User: The target is the type IV secretion system putative lipoprotein VirB7 from Cytophagales, possibly only one domain of it.
Target sequence: MKRILYILFFAAILSSCSKPEDAATIQNLNKEFISAWNNNDPDKVISYLAEDVQFLQGETHFSGKAEVADKWVKDTYTTIGDLKTNVVSTGADNAIAYEAGTFSVDVLPSGPDQLRGMGEGNFILLWKKSDNGEWKLSYAQLEGLPVQVKN
Starting nanobody, numbered straight along the chain: QVQLQESGGGLVQAGGSLRLSCAASGGTSSIGSMGWFRQAPGKEREFVAASARDAIPKYYADSVRGRFTISRDNAKNTVYLEMNSLKPEDTAVYYCAATRPDTRIVDKPEAYAFWGQGTQVTVSS

Here is the predicted structure of the unmutated complex.
Amino acid sequence: MKRILYILFFAAILSSCSKPEDAATIQNLNKEFISAWNNNDPDKVISYLAEDVQFLQGETHFSGKAEVADKWVKDTYTTIGDLKTNVVSTGADNAIAYEAGTFSVDVLPSGPDQLRGMGEGNFILLWKKSDNGEWKLSYAQLEGLPVQVKN
Amino acid sequence: QVQLQESGGGLVQAGGSLRLSCAASGGTSSIGSMGWFRQAPGKEREFVAASARDAIPKYYADSVRGRFTISRDNAKNTVYLEMNSLKPEDTAVYYCAATRPDTRIVDKPEAYAFWGQGTQVTVSS
């Protein structure tokens, strides 16, 4: 009788650890997150942020939803367009998931005298599942691409 | 005082490549965007490329887009210009320049507070 209980408990743990739908869910979340940027929808972007989200870009570090929303999302959403990503690494379990790769953007002029630019870099987006089962963005890092120098 | 020092100019055949460097000294807090201008004989100084302080936004003149790549190493306060598929029309004196912080216009010489002495690039047929 007690052996059957241990087997069922073991099977439940293993079943919980192998959920491919969590990886597909994160791919859809990242796609929707990118779409919110491209649709110029900062409220939608902010809705994905965890309360304790961390943002890193070079020496810049923003901590917590209020600061990340204000200093990254609101300061940036009108300055970029045509955000594209190329995922080179992804992983998920039932608690944490990530996508990492390269990105490109158009850098939009904010006035008639400003030049249209381009941005390219590497990214990582780390998601955590909250206690209520919602995935929230917990960590984001952006870095510019270095030029390959041969001399 | 901020000083900019170019290097890497020279003579190259058409279709060739060249890499320019520009090292800044005199404190990073006084420098916003860094970039390159060029001036051919008898022509006005023209914008080539610029890199924003955080190194992600980059700007190119239409004449060099796809052939030239700008990059920036903030640990060394240095900007680079990788020039590929060079044409005789690229022959000019190349000037490194830098803006003050919070300068948003990058393609006008008037926006730049600091200038290098220039380095000659000559592309032969």
Structures and outcomes alike are computed from modelled interfaces; none of this has been measured.
The starting design is the current lead. Its Ile105, in CDR3, packs against the target's Gln114. I'm deciding whether to order the Ile105Met mutant. Is it predicted to bind better or worse than the current lead?

Model: Worse; predicted binding drops, so the starting design stays the lead. The model doesn't place Met105 reliably, so no contact with the target can be read for it. Met is about as greasy as Ile but longer and more flexible, which may make it harder to settle here.

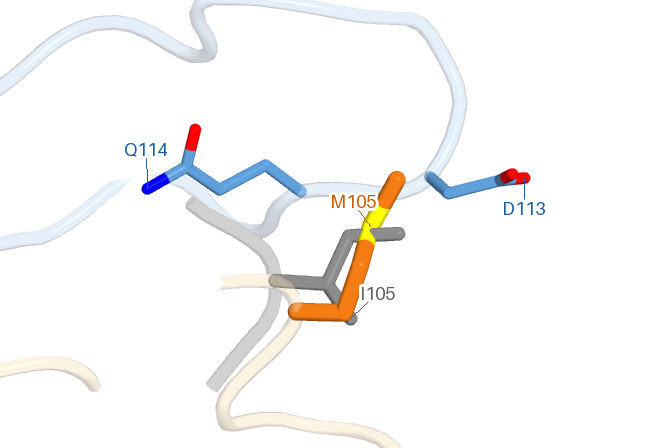
Ile105Met beside target residues Asp113 and Gln114, with the old side chain gray, the new one orange and the target blue. These views use one predicted model apiece and draw its polar contacts as dashes; the discussion ignores those that don't recur across predictions.

User: Next is Pro57 in CDR2, which packs on the target's Val107. If Pro57Gln went into the binder, would the complex be more or less stable?

Model: More stable, by a large predicted margin, so Pro57Gln is carried forward and becomes the current lead. Gln57 still packs on target Val107. The new contacts are next door: Ile56 forms a backbone-to-backbone hydrogen bond with target Glu120, and Lys58 forms a salt bridge with the same Glu120. Tyr59 gives up its contact with Val107. A plausible reason is that Pro is rigid and has no backbone N–H, so replacing it may let this stretch settle better against the target.

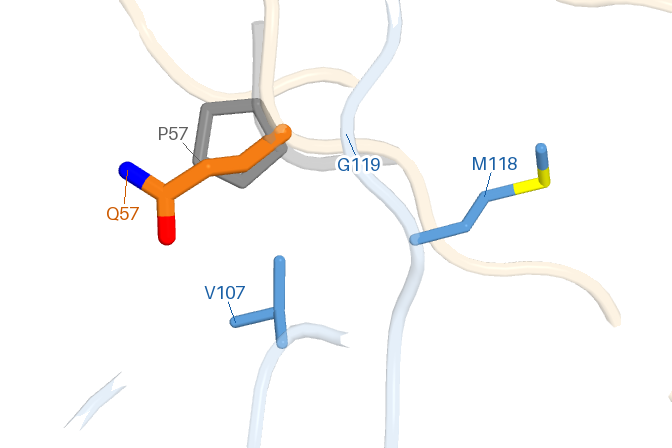
Pro57Gln beside target residues Val107, Met118 and Gly119.

User: Ile56, also in CDR2, now packs on the target's Gln57, Phe103, Gly119, Leu142 and Glu143, besides its backbone bond to Glu120. Does the binder bind better with Ile56Val?

Model: No, worse, according to the prediction, and the lead is unchanged. Val56 keeps the backbone hydrogen bond to target Glu120 and packs on Phe103, Gly119 and Glu120, but its contacts with the target's Gln57, Leu142 and Glu143 are gone. Val is one carbon smaller than Ile, so it probably fills the site less completely.

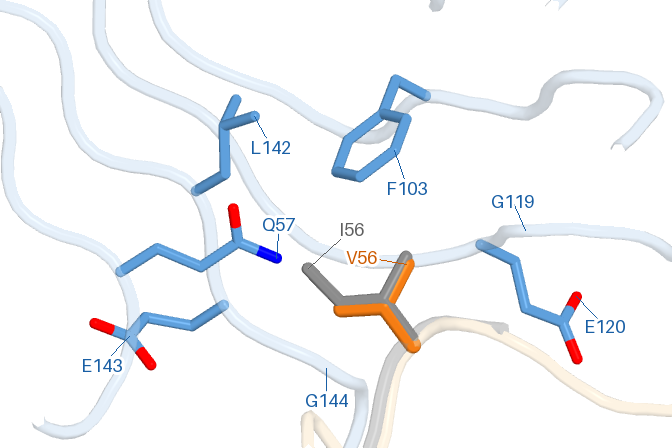
Ile56Val beside target residues Gln57, Phe103, Gly119, Glu120, Leu142, Glu143 and Gly144.

User: Asp54 in CDR2 had a hydrogen bond to the target's Gln57 in the starting design, but in the current lead it only grazes that residue. Does Asp54Pro improve the predicted affinity?

Model: No, predicted affinity drops, and by a lot. The current lead stands. Pro54 has no dependable modelled position, so its contacts can't be described. Such a slight contact in the lead doesn't explain so large a loss. Pro's rigidity may disturb the loop, but that is a guess.

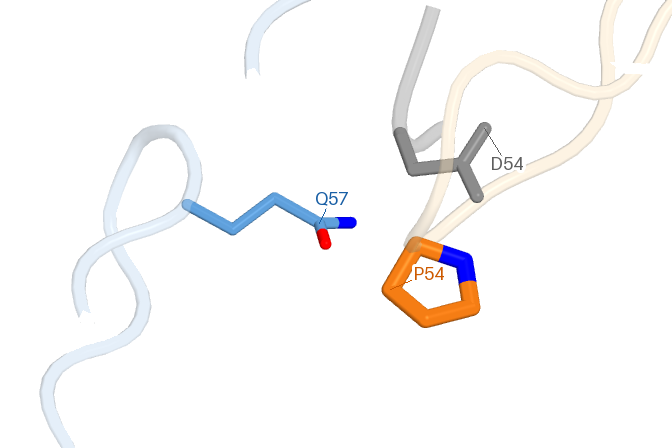
Asp54Pro, with the mutant laid onto the earlier design's pose, beside target residue Gln57.

User: Asp107 in CDR3 packs on the target's Leu115. Would the Asp107Glu mutant be expected to bind better or worse than the current lead?

Model: Much worse, on the prediction, so Asp107 stays. Glu107 still packs on target Leu115, and the mutation keeps the negative charge while lengthening the side chain by one carbon. The listed contact is the same before and after, so it doesn't explain the loss.

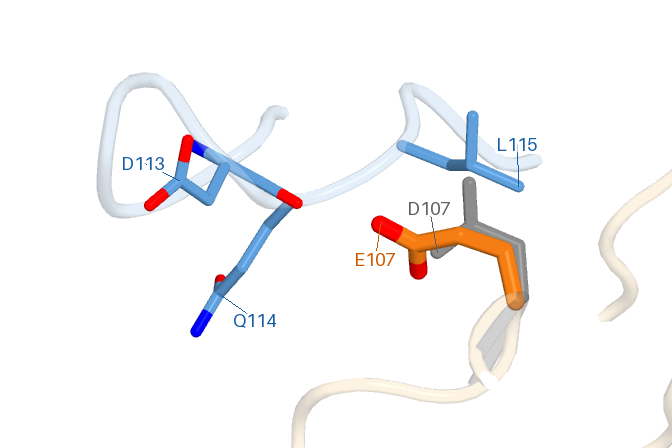
Asp107Glu beside target residues Asp113, Gln114 and Leu115.

User: Back to binder position 57, where the lead's Gln packs on the target's Val107. If Gln57Trp went in, would the complex be more or less stable?

Model: Less stable, with a large predicted loss, and the lead keeps Gln57. The model gives no trustworthy placement for Trp57. Trp is far bulkier than Gln, so the likeliest reading is that this spot has no comfortable room for it.

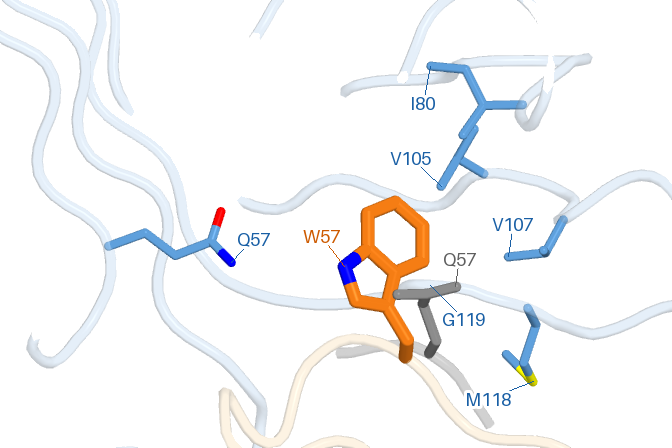
Gln57Trp beside target residues Gln57, Ile80, Val105, Val107, Met118 and Gly119.

User: What about something small and greasy at that position? Does the binder bind the target better with Gln57Val?

Model: No, about the same, as far as the prediction can tell, so the lead doesn't change. Val57 packs on target Val107 just as Gln57 does. That suggests the amide of Gln isn't essential here, and that a compact hydrophobic side chain can do the same job.

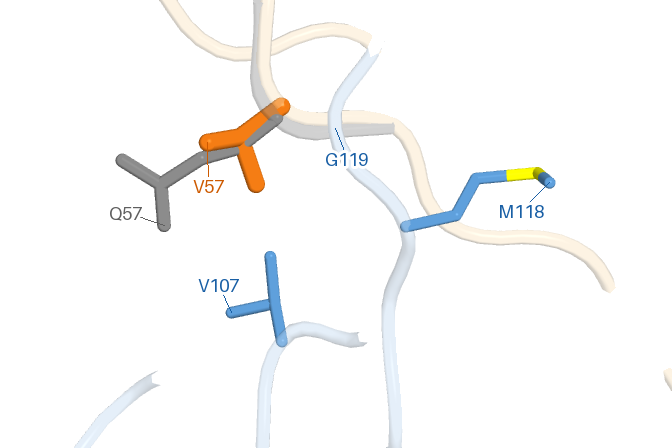
Gln57Val beside target residues Val107, Met118 and Gly119.

User: Tyr59 in CDR2 packs on the target's Leu115, Arg116 and Gly117. Does Tyr59Leu improve the predicted affinity?

Model: No, predicted affinity drops sharply, and Tyr59 is kept. Leu59 isn't placed with any confidence. Leu is hydrophobic but smaller than Tyr and has no aromatic ring, so it probably can't cover the same surface.

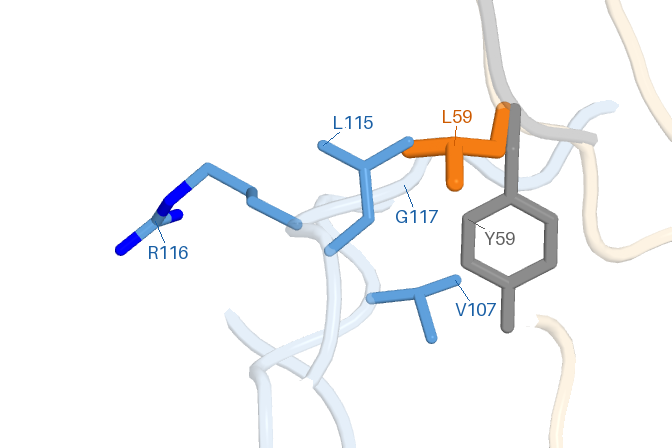
Tyr59Leu, with the mutant laid onto the earlier design's pose, beside target residues Val107, Leu115, Arg116 and Gly117.

User: Ile56 again, with its packing on the target's Gln57, Phe103, Gly119, Leu142 and Glu143 and its backbone bond to Glu120. Is the Ile56Ala mutant predicted to be better or worse than the current lead?

Model: Worse by a wide predicted margin, so Ile56 remains. No reliable position emerges for Ala56. Ala keeps only a stub of the Ile side chain, and the loss is larger than the one predicted for Val, which fits a site that rewards hydrophobic bulk.

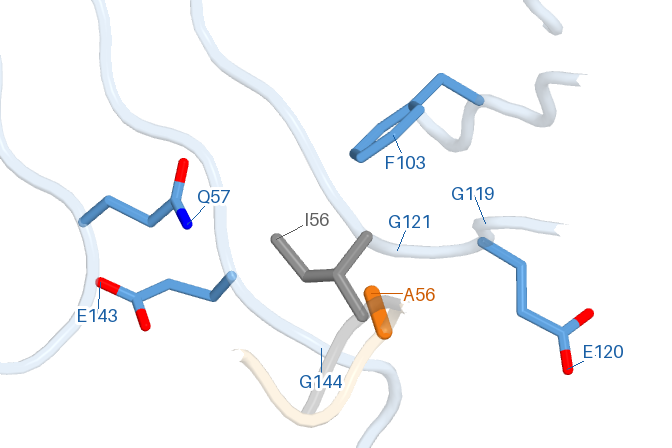
Ile56Ala, with the mutant laid onto the earlier design's pose, beside target residues Gln57, Phe103, Gly119, Glu120, Gly121, Glu143 and Gly144.

User: And a charged side chain at 59, where Tyr packs on the target's Leu115, Arg116 and Gly117? Would Tyr59Arg make the complex more or less stable?

Model: Much less stable, by the prediction, and the lead is unchanged. Arg59 has no settled place in the model. Arg is long enough to reach, but it swaps an aromatic ring for a positive charge close to the target's own Arg116, which is probably unfavorable.

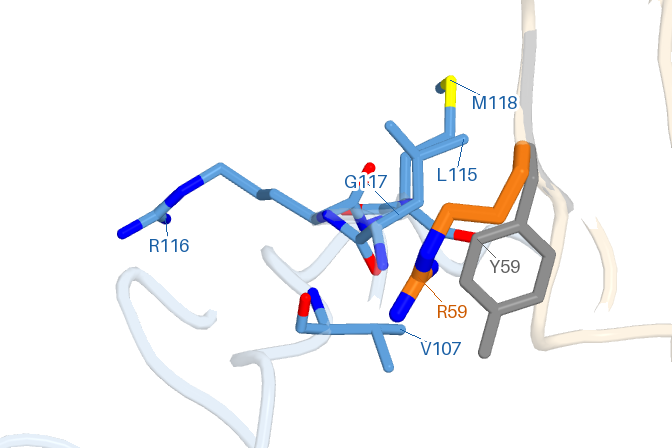
Tyr59Arg, with the mutant laid onto the earlier design's pose, beside target residues Val107, Leu115, Arg116, Gly117 and Met118.

User: Asp54 makes only slight contact with the target's Gln57. Does the binder bind better with Asp54Glu, which keeps the charge?

Model: No, far worse, the prediction says, so Asp54 stays. Glu54 can't be positioned with confidence. Since the charge is retained, charge alone evidently isn't enough; the extra length may be what is poorly tolerated, though the contacts don't settle it.

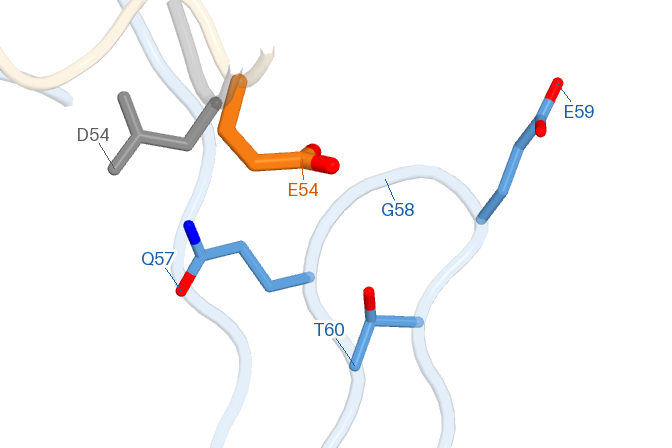
Asp54Glu beside target residues Gln57, Gly58, Glu59 and Thr60.

User: Tyr59 packs on the target's Leu115, Arg116 and Gly117. I'd like to know whether Tyr59Phe, which removes only the hydroxyl, improves the predicted affinity.

Model: No, predicted affinity is steady, and the lead keeps Tyr59. Phe59 packs on the same three target residues and also on Val107. The hydroxyl therefore looks dispensable, while the aromatic ring appears to do the work.

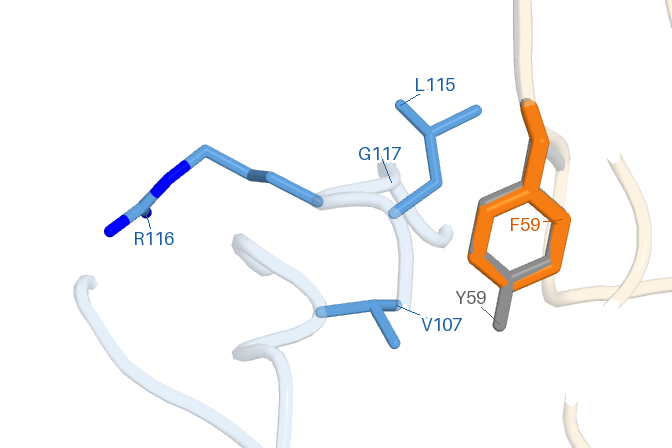
Tyr59Phe beside target residues Val107, Leu115, Arg116 and Gly117.

User: One more at Asp54, with its faint contact to the target's Gln57. Is the Asp54Gly mutant expected to bind better or worse than the current lead?

Model: Worse, and again the predicted drop is large, so Asp54 is retained. Gly54 isn't confidently modelled. Gly has no side chain and makes a loop more flexible, which may matter, but the contacts themselves don't show why Asp is so strongly preferred.

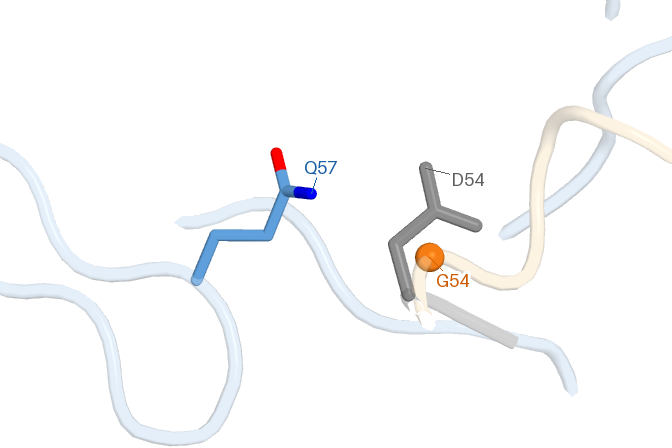
Asp54Gly, with the mutant laid onto the earlier design's pose, beside target residue Gln57.

User: Asp107 in CDR3 packs on the target's Leu115. If Asp107Gln went into the binder, would the complex be more or less stable?

Model: More stable, a plain predicted gain, so Asp107Gln joins Pro57Gln in the current lead. The side chain of Gln107 hydrogen-bonds to the backbone of target Asp113 and still packs on Leu115. Nearby, Ile105 now packs on Asp113, and Lys108 forms a salt bridge with it. Gln is neutral, so a likely reason is that it removes a negative charge close to an acidic target residue. Glu, which kept that charge, did not help.

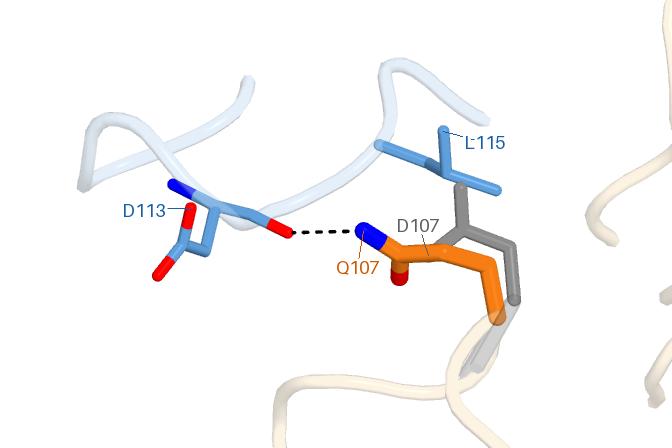
Asp107Gln beside target residues Asp113 and Leu115.

User: Position 57 once more, where the binder's Gln packs on the target's Val107. Does the binder bind better with Gln57Met?

Model: No, worse, in the prediction, and Gln57 stays. Met57 still packs on target Val107, so the listed contact doesn't account for the loss. Hydrophobicity alone can't be the fault, since Val held level here; Met's longer, floppier chain might be.

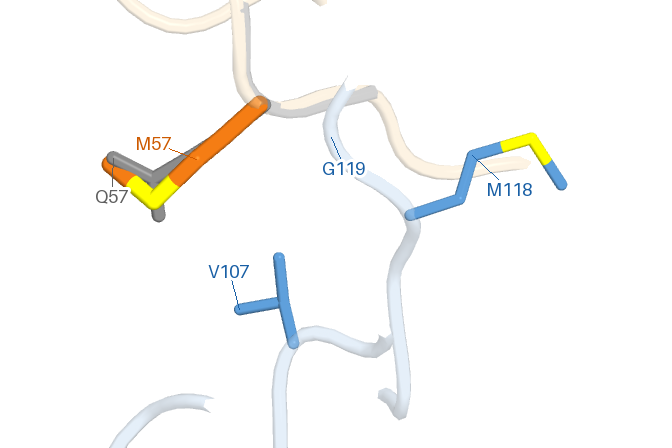
Gln57Met beside target residues Val107, Met118 and Gly119.

User: Arg104 in CDR3 packs on the target's Gln114. Does Arg104Lys improve the predicted affinity?

Model: No, predicted affinity is steady, so the lead is unchanged. Lys104 packs on target Gln114 as well. Both side chains are long and positively charged, which probably explains why they are interchangeable here.

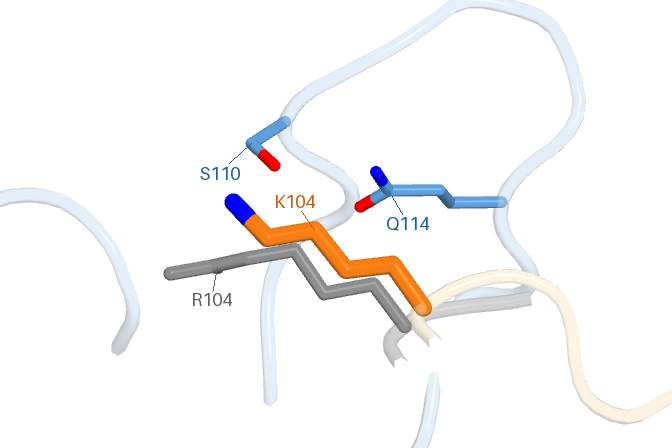
Arg104Lys beside target residues Ser110 and Gln114.

User: Ala55 in CDR2 lightly touches the target's Glu120, Gly144 and Leu145. Would the Ala55Asp mutant be better or worse than the current lead?

Model: Worse, by the prediction, so Ala55 stays. Asp55 makes only slight contact with target Glu120 and Gly144, and none is listed with Leu145. Placing a negative charge near the acidic Glu120 probably causes repulsion.

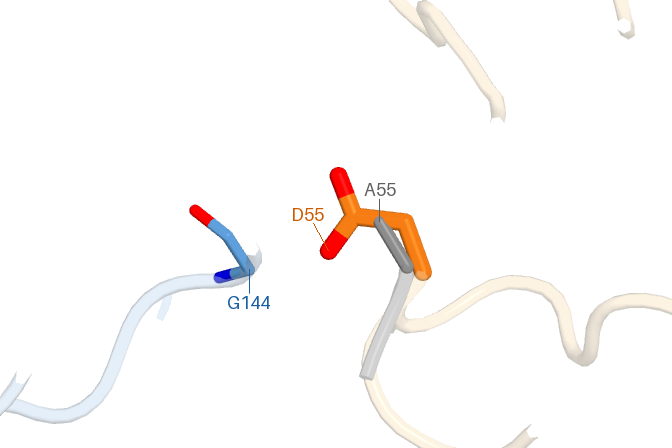
Ala55Asp beside target residue Gly144.

User: Which design comes out best overall?

Model: The starting nanobody with Pro57Gln/Asp107Gln. It is predicted to bind far better than the start, though its modelled interface is only moderately confident.
Final design: QVQLQESGGGLVQAGGSLRLSCAASGGTSSIGSMGWFRQAPGKEREFVAASARDAIQKYYADSVRGRFTISRDNAKNTVYLEMNSLKPEDTAVYYCAATRPDTRIVQKPEAYAFWGQGTQVTVSS

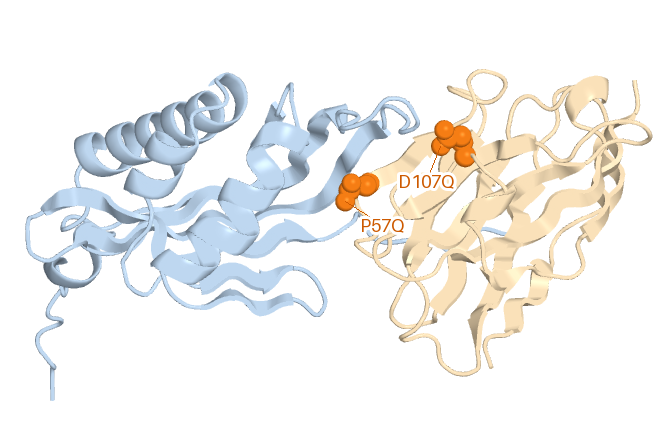
The whole final complex, with the target pale blue, the binder pale orange and the side chains that differ from the start shown as orange spheres.

User: So what does this target want from a binder?

Model: The predictions favor a CDR2 that fills a mostly hydrophobic patch. Position 56 wants Ile: Val loses some of the packing, and Ala fares far worse. Position 59 wants an aromatic ring, Tyr or Phe, against target Leu115, Arg116 and Gly117; Leu and Arg are both poor. Position 57 favors Gln or Val over the original Pro. Met is weaker there, and bulky Trp is best avoided.

Asp54 is best left alone, since Pro, Glu and Gly all bring large predicted losses, for reasons the contacts don't reveal. At position 55, small Ala is preferred to Asp, probably because target Glu120 is close. That same Glu120 is also where Lys58 forms its salt bridge, so a positive charge looks well suited there, although position 58 was never varied.

In CDR3, the predictions favor neutral Gln at 107, within reach of target Asp113, over either acid. Ile105 is preferred to Met, and position 104 accepts Arg or Lys. Overall, they favor hydrophobic and aromatic packing in the middle of CDR2 and positive or neutral polar groups near the target's acids, and they count against adding negative charge there.